# Design review of a minibinder against a putative pre-16S rRNA nuclease

The target was a bacterial putative pre-16S rRNA nuclease.

Target sequence: MYRLKEERTLAIDFGSKRIGIAITDPLNMFAYPLTTLSNDSTFIEKFKKILTEYSVVRIIVGMPYKESGEESVTGKVVLEFVENLKKQVTLEIILADERYSSEIAKQRIIESVPSKKKRRDKSLLDKNAAAVILEDYLRSNCS

Starting binder sequence: PPMSPEEQRMRARILAAMDFVLRYAERDSDYSEEARRRVRSLVRAARRSRNLEELLRLYPELGDVFTAQ

The two are predicted to dock like this:
């Protein structure tokens, strides 16, 4: 009888208002959008519960190289977020290029989400952008 | 033909992973009922399979369901 111990990789799409989260499946073969958390004082405790619940061992944080014309976050603010996160967790944190993640996520939402109301949901966009970031990571490490 | 002990261990690992994804789709996700039905169908097909190659073909299809939300 085997006991499968699942070790997951999680990705973050950091934003000033909302933080999109995606995670790998237990076999680390694909990414799925998990949830979007508010970027407020409740974030860290909710995030820690996710880390424990899904046995996360590695965190990927998207790093913006260009600001959008919207409420995007500069790379400096992302680095401050990462520094604060390192004080709260001991897991490996890797920065990843997110230049195209939002555009790819928008396209996937258009193709996959049947409700027009849901397609306009910014929380859905944020967690799908995190999934794109994580997919890129998996592609770089997949044989 | 019976699976080797190593193949049985791999099958058990794949099925456990699929069950975990099913629990996510049922409880912790915003996915449609169509997506949930697709995950259930994939898990049922995997449980009926006696062929490790078929399981390895079925498992990646779960990823497609999540991009189709």
């Amino acid at each position: 009888m085997y006991r499968l111990k699942e070790e997951r990789t999680l990705a973050i799409d950091f934003g000033s208002k909302r933080i999109g989260i995606a995670i790998t499946d237990p076999l680390n073969m694909f990414a799925y959008p998990l949830t979007t958390l508010s970027n407020d004082s409740t974030f860290i405790e909710k995030f820690k519960k996710i880390l424990t619940e899904y046995s996360v061992v590695r965190i990927i944080v998207g790093m913006p190289y260009k600001e959008s014309g919207e409420e995007s976050v500069t790379g400096k603010v992302v680095l401050e977020f990462v520094e604060n996160l390192k004080k709260q967790v001991t897991l490996e944190i890797i920065l990843a290029d997110e230049r195209y993640s939002s555009e790819i996520a928008k396209q996937r939402i258009i193709e996959s989400v049947p409700s027009k109301k849901k397609r306009r949901d910014k929380s859905l966009l944020d967690k799908n952008a995190a999934a794109v970031i994580l997919e890129d990571y998996l592609r770089s490490n997949c044989s | 033909p019976p699976m080797s002990p190593e193949e049985q261990r791999m099958r058990a690992r794949i099925l456990a992973a699929m069950d975990f994804v099913l629990r996510y789709a049922e409880r912790d996700s915003d996915y449609s009922e169509e997506a949930r039905r697709r995950v259930r169908s994939l898990v049922r097909a995997a449980r009926r399979s006696r062929n490790l190659e078929e399981l390895l073909r079925l498992y990646p299809e779960l990823g497609d369901v999540f991009t189709a939300q």

Every structure and binding outcome here was computed rather than measured.

1. The first step mutated binder Asp30 to Glu and Gln69 to Phe, both in loops. Asp30 had a salt bridge to target Lys127 and a backbone hydrogen bond to Lys118, while Gln69 hydrogen-bonded to target Asn128. The variant was predicted to bind more weakly than the starting design, which remained the incumbent. It could not be placed reliably on the target. Either larger side chain may have upset these polar contacts.

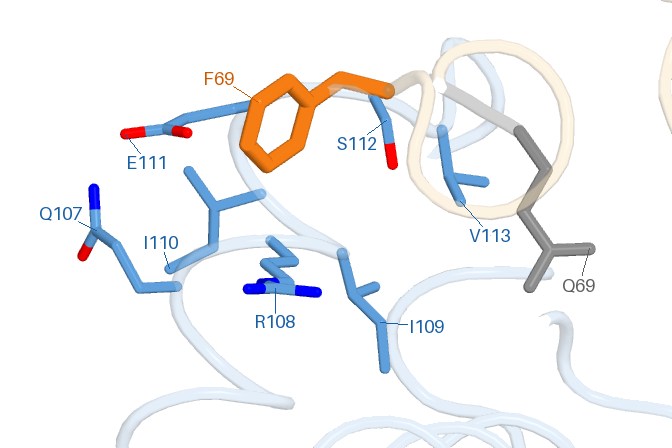
Gln69 to Phe on the earlier pose, near target Gln107 through Val113, with the old side chain gray, the new one orange and target residues blue. Throughout, dashed lines are the polar contacts of just the one model drawn; the text follows the consensus of the predictions, so the two can differ.

2. Binder Pro5 went to Leu in helix 1, and loop residue Tyr31 to Phe. Pro5 had no persistent contact, whereas Tyr31 hydrogen-bonded to the backbone of target Pro33. Predicted affinity diminished versus the incumbent. Neither new residue engaged the target steadily. Phenylalanine lacks tyrosine's hydroxyl, so the missing bond was a likely cause, though Leu5 may have contributed.

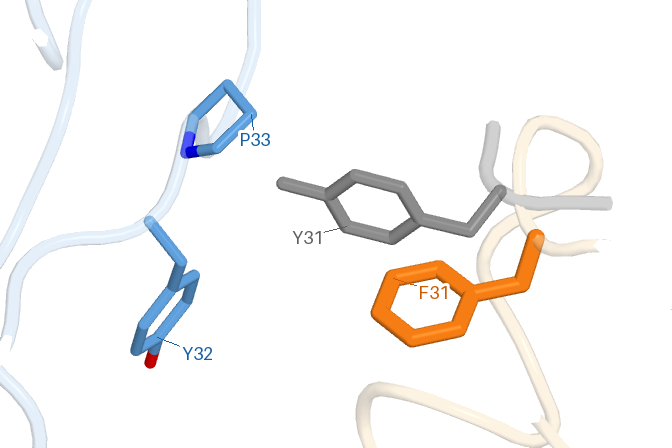
Tyr31 to Phe, beside target Tyr32 and Pro33.

3. This step changed binder Ala16 to Ile and Asp30 to Thr. Ala16, in helix 1, rested against target Leu4, and Asp30 held target Lys118 and Lys127. With both in place, the binder was expected to bind worse. Ile16 still met Leu4, but Thr30 exchanged the lysine interactions for contact with target Leu124. Losing the negative charge plausibly mattered, although it was not tested alone.

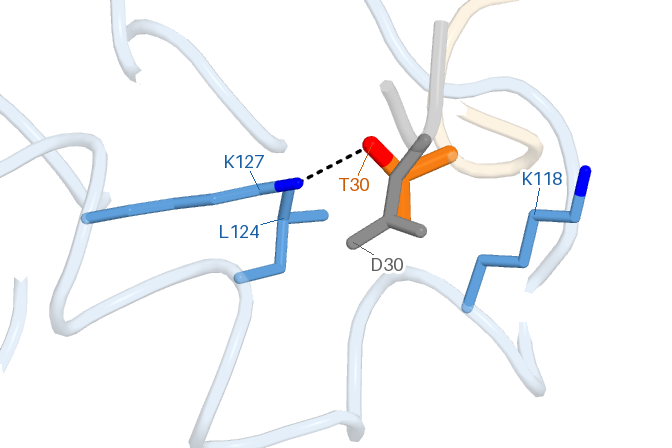
Asp30 to Thr, overlaid on the new pose near target Lys118, Leu124 and Lys127.

4. Binder Val21 went to Leu in helix 1, and Ala68 to Val in helix 3. Val21 only grazed target Asp25, Pro26 and Phe30, as Ala68 did target Ser112. Under these mutations, computed affinity moved sharply upward, and the variant became the incumbent. Leu21 settled against Pro26 and Phe30, while Val68 stayed marginal. Binder Arg13 lost contact with target Leu27, and binder Leu62 with Phe30. The longer leucine probably filled a hydrophobic gap, but the gain belonged to the pair.

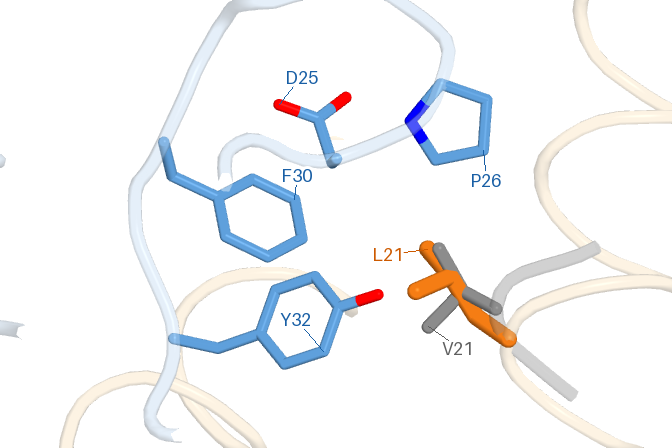
Val21 to Leu, among target Asp25, Pro26, Phe30 and Tyr32.

5. Binder Glu6, early in helix 1 and without a lasting target contact, was mutated to Ser. Neither the incumbent nor the variant was predicted to be the better binder, so Glu6 stayed. Ser6 also found no partner, suggesting a peripheral position. Elsewhere, binder Arg13 regained target Leu27, and binder Asp30 lost a salt bridge to target Lys118.

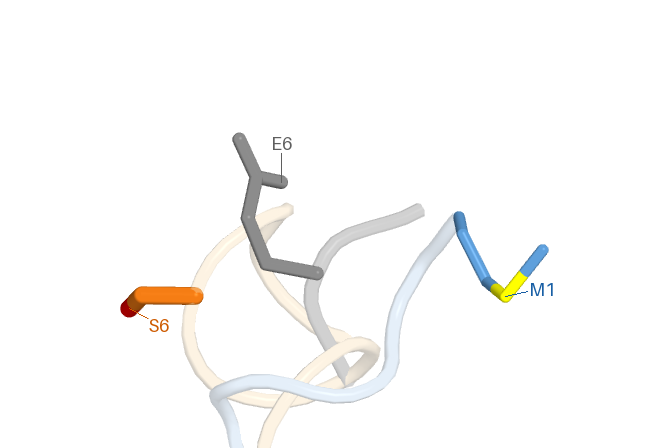
Glu6 to Ser, with target Met1.

6. In binder helix 3, Tyr59 went to Phe and Val68 to Arg. Tyr59 hydrogen-bonded to target Asp25 and nestled among Asp25, Leu27, Met29 and Phe30; Val68 brushed target Ser112. The variant was predicted to underperform the incumbent by a wide margin. No dependable binding arrangement emerged. Removing the hydroxyl may have loosened an anchor, or the bulky, charged Arg68 may have interfered.

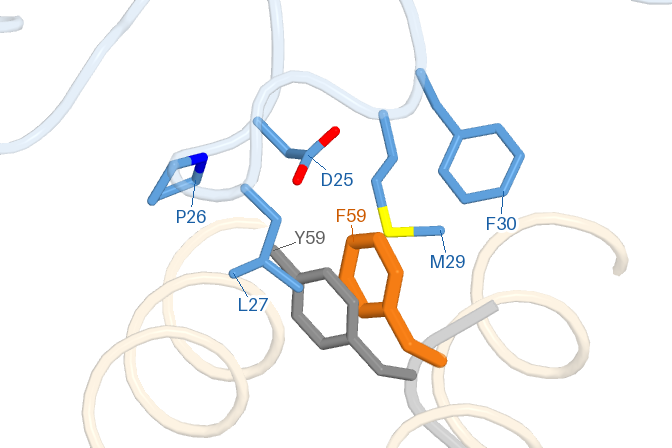
Tyr59 to Phe, against target Asp25, Leu27, Met29 and Phe30.

7. Binder Phe66, which lay against target Phe30 from helix 3, was changed to Asp. The variant was expected to show weaker binding than the incumbent. The binder shifted, leaving Asp66 skimming target Ser112 and bringing binder Asp30 against target Leu124. A short, charged side chain was presumably a poor cover for the nonpolar Phe30 ring.

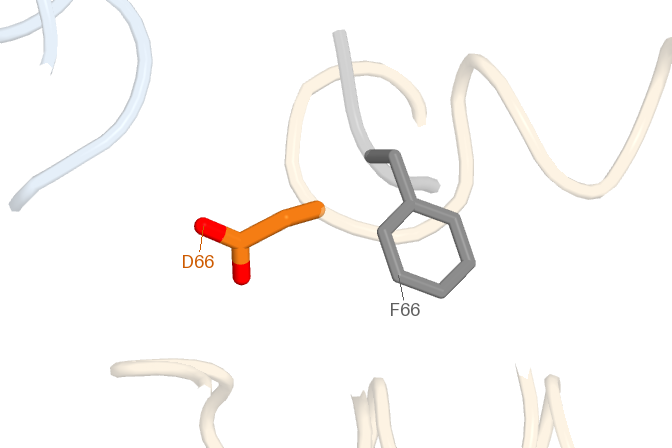
Phe66 to Asp, overlaid on the new pose, with no target residue near enough to draw.

8. The next mutations were binder Phe20 to Glu and Tyr59 to Arg. Phe20, in helix 1, leaned on target Pro26 and Tyr54, and Tyr59 occupied its site around target Asp25. Modelled affinity was greatly diminished versus the incumbent. In a shifted pose, Glu20 formed a salt bridge with target Arg8 and a hydrogen bond with Tyr32, while Arg59 bonded to the backbone of target Met29. Binder Ala17 and Leu21 both left Pro26. The new polar links apparently could not replace the hydrophobic fit.

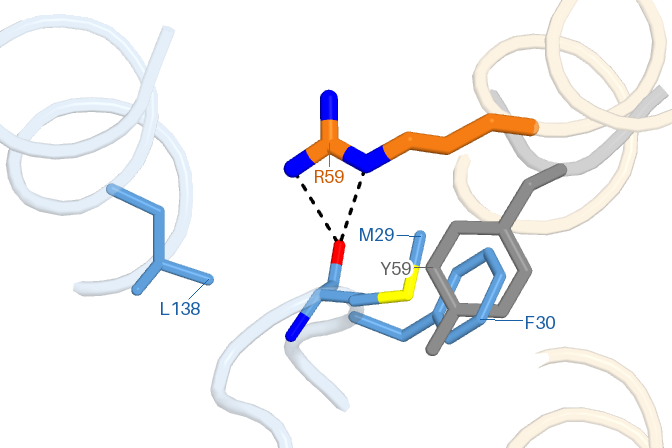
Tyr59 to Arg, overlaid on the new pose near target Met29, Phe30 and Leu138.

9. Binder Leu21 went to Tyr, as did loop residue Asp28. Leu21 sat against target Pro26 and Phe30, and Asp28 just reached target Lys127. With these changes, the binder was predicted to bind far worse. Its placement became uncertain, so no new contacts could be read. Tyrosine may have been too large for the space leucine filled, though Tyr28 could have shared the blame.

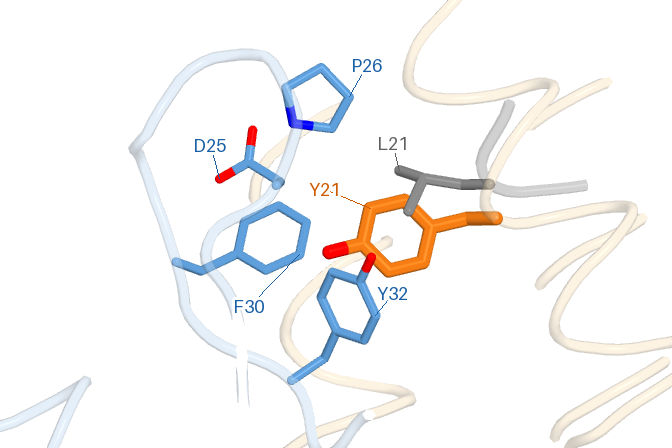
Leu21 to Tyr, among target Asp25, Pro26, Phe30 and Tyr32.

10. Binder Tyr24 was mutated to Glu in helix 1. The tyrosine lay against target Tyr32 and Leu34 and hydrogen-bonded to the backbone of Pro33 and Leu34. Under this mutation, predicted affinity moved upward, and Glu24 was carried forward. It hydrogen-bonded to target Tyr32 and Tyr54 and rested against the latter. Binder Leu21 gained contact with target Asp25, while binder Asp30 lost its salt bridge to target Lys118. Two tyrosine hydroxyls likely suited a carboxylate, which can accept a hydrogen bond from each.

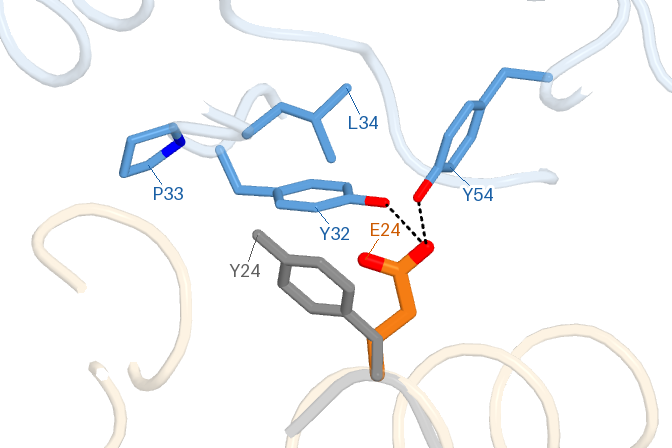
Tyr24 to Glu, with target Tyr32, Pro33, Leu34 and Tyr54.

11. This step took binder Ile14 to Gln and Tyr59 to His. Ile14, in helix 1, lightly touched target Leu27, and Tyr59 still bonded to target Asp25 amid nonpolar neighbours. Of the two designs, the predicted better binder was the incumbent, by far. The variant had no trustworthy pose. The shorter, more polar histidine probably could not reproduce tyrosine's reach and packing, though Gln14 confounded the comparison.

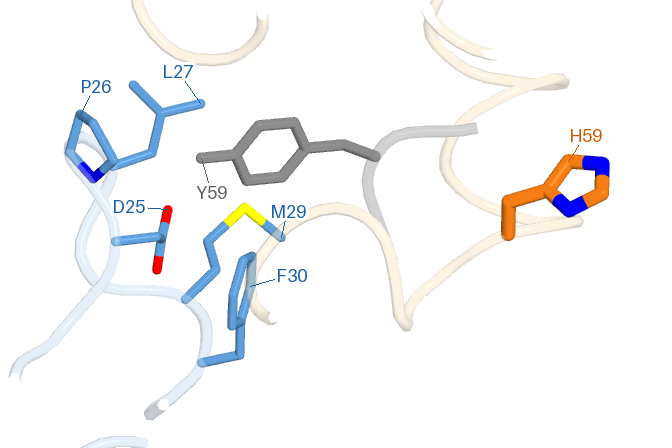
Tyr59 to His on the earlier pose, beside target Asp25, Leu27, Met29 and Phe30.

12. Binder Arg9 went to Ala and Gln69 to Asn. Arg9, in helix 1, had no stable partner, and Gln69 skirted target Pro33, Leu124, Lys127 and Asn128. The variant matched the incumbent in predicted binding and was not kept. Asn69 made a backbone hydrogen bond to Lys127, but binder Leu21 lost target Asp25 and binder Phe66 lost target Phe30. These changes may have cancelled out.

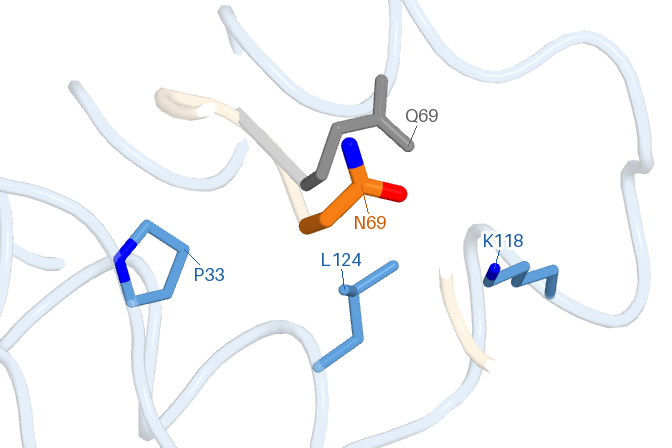
Gln69 to Asn, near target Pro33, Lys118 and Leu124.

13. In binder helix 1, Arg13 went to Glu and Phe20 to Glu. Arg13 had glancing contact with target Leu27, while Phe20 covered target Pro26 and Tyr54. The variant was expected to show much weaker binding than the incumbent. It could not be positioned with confidence. Together with step 8, this suggested that the Phe20 ring mattered, although neither step isolated it.

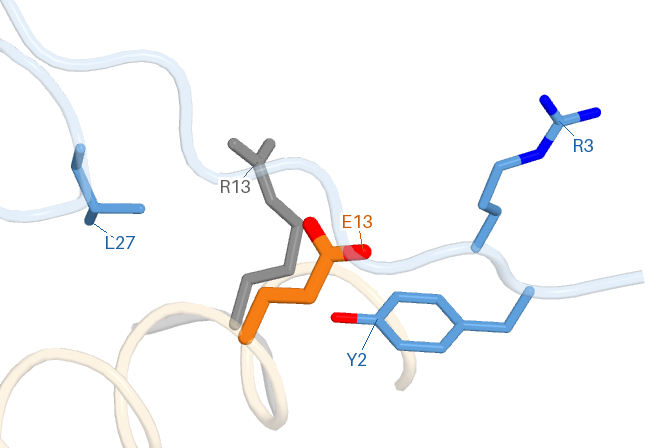
Arg13 to Glu on the earlier pose, near target Tyr2, Arg3 and Leu27.

14. Binder Glu24 was changed to Arg and Gly63 to Pro. Glu24 bridged target Tyr32 and Tyr54, and Gly63, in helix 3, grazed target Phe30. Computed affinity was severely diminished versus the incumbent. The binding geometry was unresolved. An arginine side chain cannot accept hydrogen bonds as glutamate does, and proline can distort a helix, so either could have been responsible.

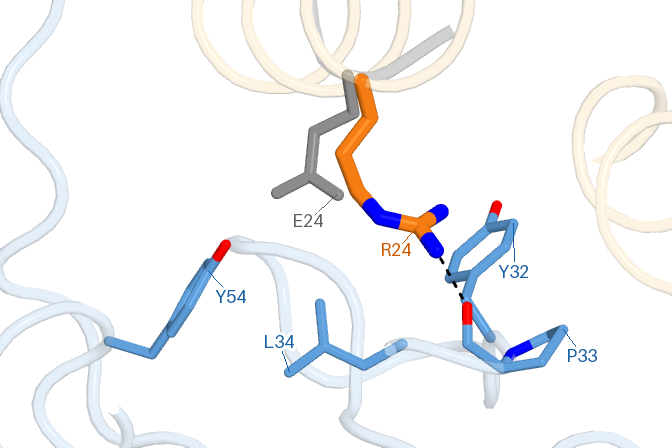
Glu24 to Arg, with target Tyr32, Pro33, Leu34 and Tyr54.

15. Binder Ala25 went to Val and Phe66 to Met. Ala25, in helix 1, made no regular contact, while Phe66 lay against target Phe30 and Tyr32. With both in place, the binder was predicted to bind better and became the incumbent. Met66 kept the same partners, Val25 had none, and binder Arg13 gained target Leu4. Flexible methionine may have fitted the rings more closely, but the contacts did not clearly explain the gain or assign it.

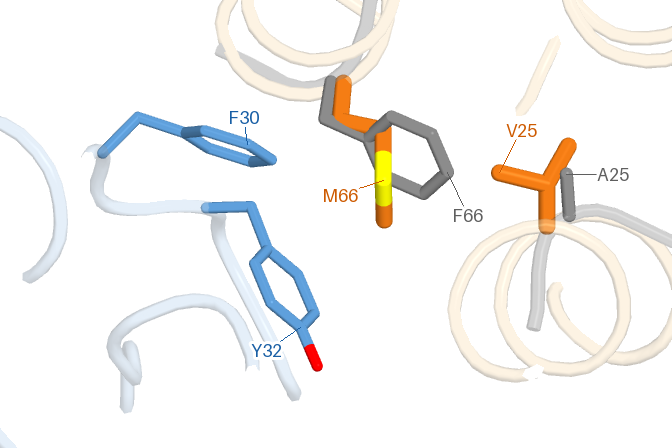
Phe66 to Met and Ala25 to Val, with target Phe30 and Tyr32.

16. Binder Thr67, which hydrogen-bonded from helix 3 to the backbone of target Ala31, was mutated to Gln. Modelled affinity essentially did not move, and the incumbent stayed. Gln67 bonded to the same backbone, suggesting that either polar residue could serve.

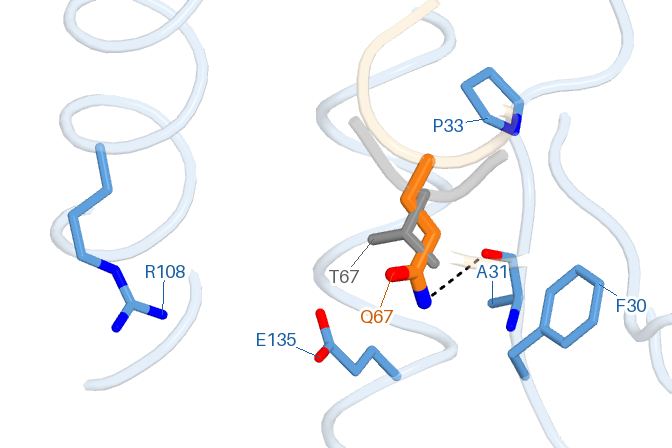
Thr67 to Gln, near target Phe30, Ala31, Pro33, Arg108 and Glu135.

17. Binder Val43, in helix 2 and with no sustained target contact, went to Thr. Of the incumbent and the variant, neither was the better predicted binder, so Val43 remained. Thr43 did not engage the target either, and binder Arg13 lost target Leu4. A similarly sized residue away from the interface was apparently tolerated.

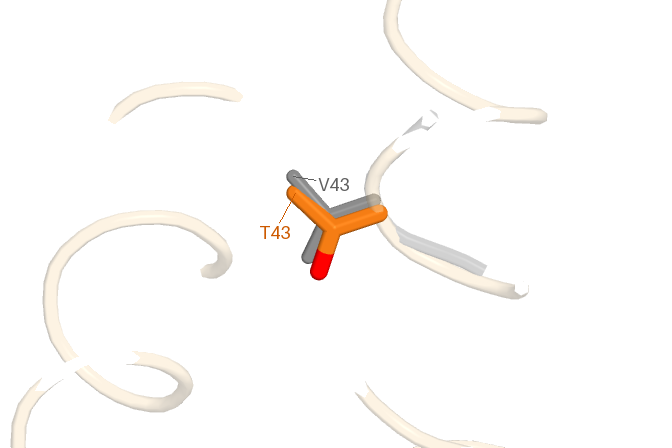
Val43 to Thr, with no target residue near enough to draw.

18. Binder Arg13 went to Leu and Gly63 to Pro. Arg13 rested on target Leu4, and Gly63 brushed target Phe30. The variant was predicted to underperform the incumbent heavily. Leu13 only skimmed target Arg3, Leu4 and Leu27, although binder Pro63 and Leu62 both gained contact with Phe30. These contacts hardly explained so large a loss. Helix strain from proline would fit both this result and step 14, but was never isolated.

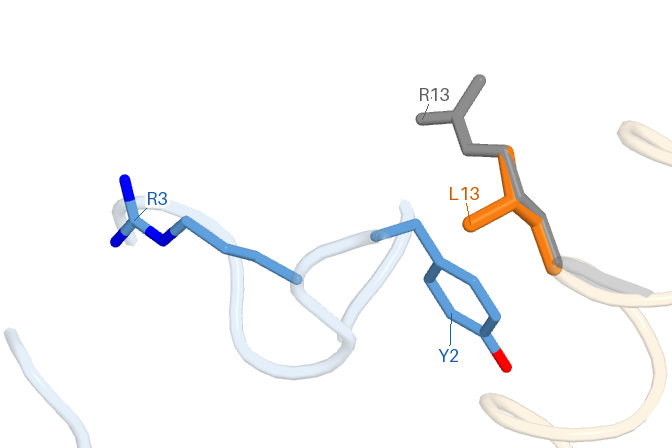
Arg13 to Leu, overlaid on the new pose beside target Tyr2 and Arg3.

The best design came from step 15 and carried Val21 to Leu, Tyr24 to Glu, Ala25 to Val, Phe66 to Met and Ala68 to Val. It was predicted to bind far better than the start, with a confidently modelled interface.

Final binder sequence: PPMSPEEQRMRARILAAMDFLLREVERDSDYSEEARRRVRSLVRAARRSRNLEELLRLYPELGDVMTVQ

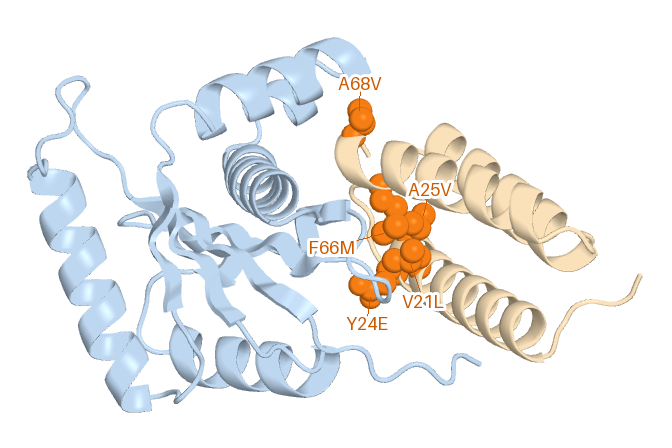
The final complex, with the target pale blue, the binder pale orange and side chains that differ from the start as orange spheres.

Overall, the predictions favored nonpolar coverage of target Pro26, Leu27, Met29, Phe30 and Tyr32. On the binder, that meant a small Ala17, an aromatic Phe20, a medium-sized Leu21, a hydrophobic residue such as Met at 66, and Tyr59 with its hydrogen bond to target Asp25.

Around this core they favored matched polar groups, most clearly binder Glu24 between target Tyr32 and Tyr54. Binder Thr or Gln at 67 served the target Ala31 backbone. The final model also paired binder Asp28 and Asp30 with target Lys127, and binder Arg27 with target Glu53. Binder positions 6, 9 and 43 tolerated the substitutions tried.

The clearest thing to avoid in the binder was Asp at 66. On the weaker evidence of paired mutations, the predictions also disfavored replacing Arg13, Asp30, Tyr31 or Tyr59, and introducing Glu at 20, Tyr at 21, Arg at 24 or Pro at 63.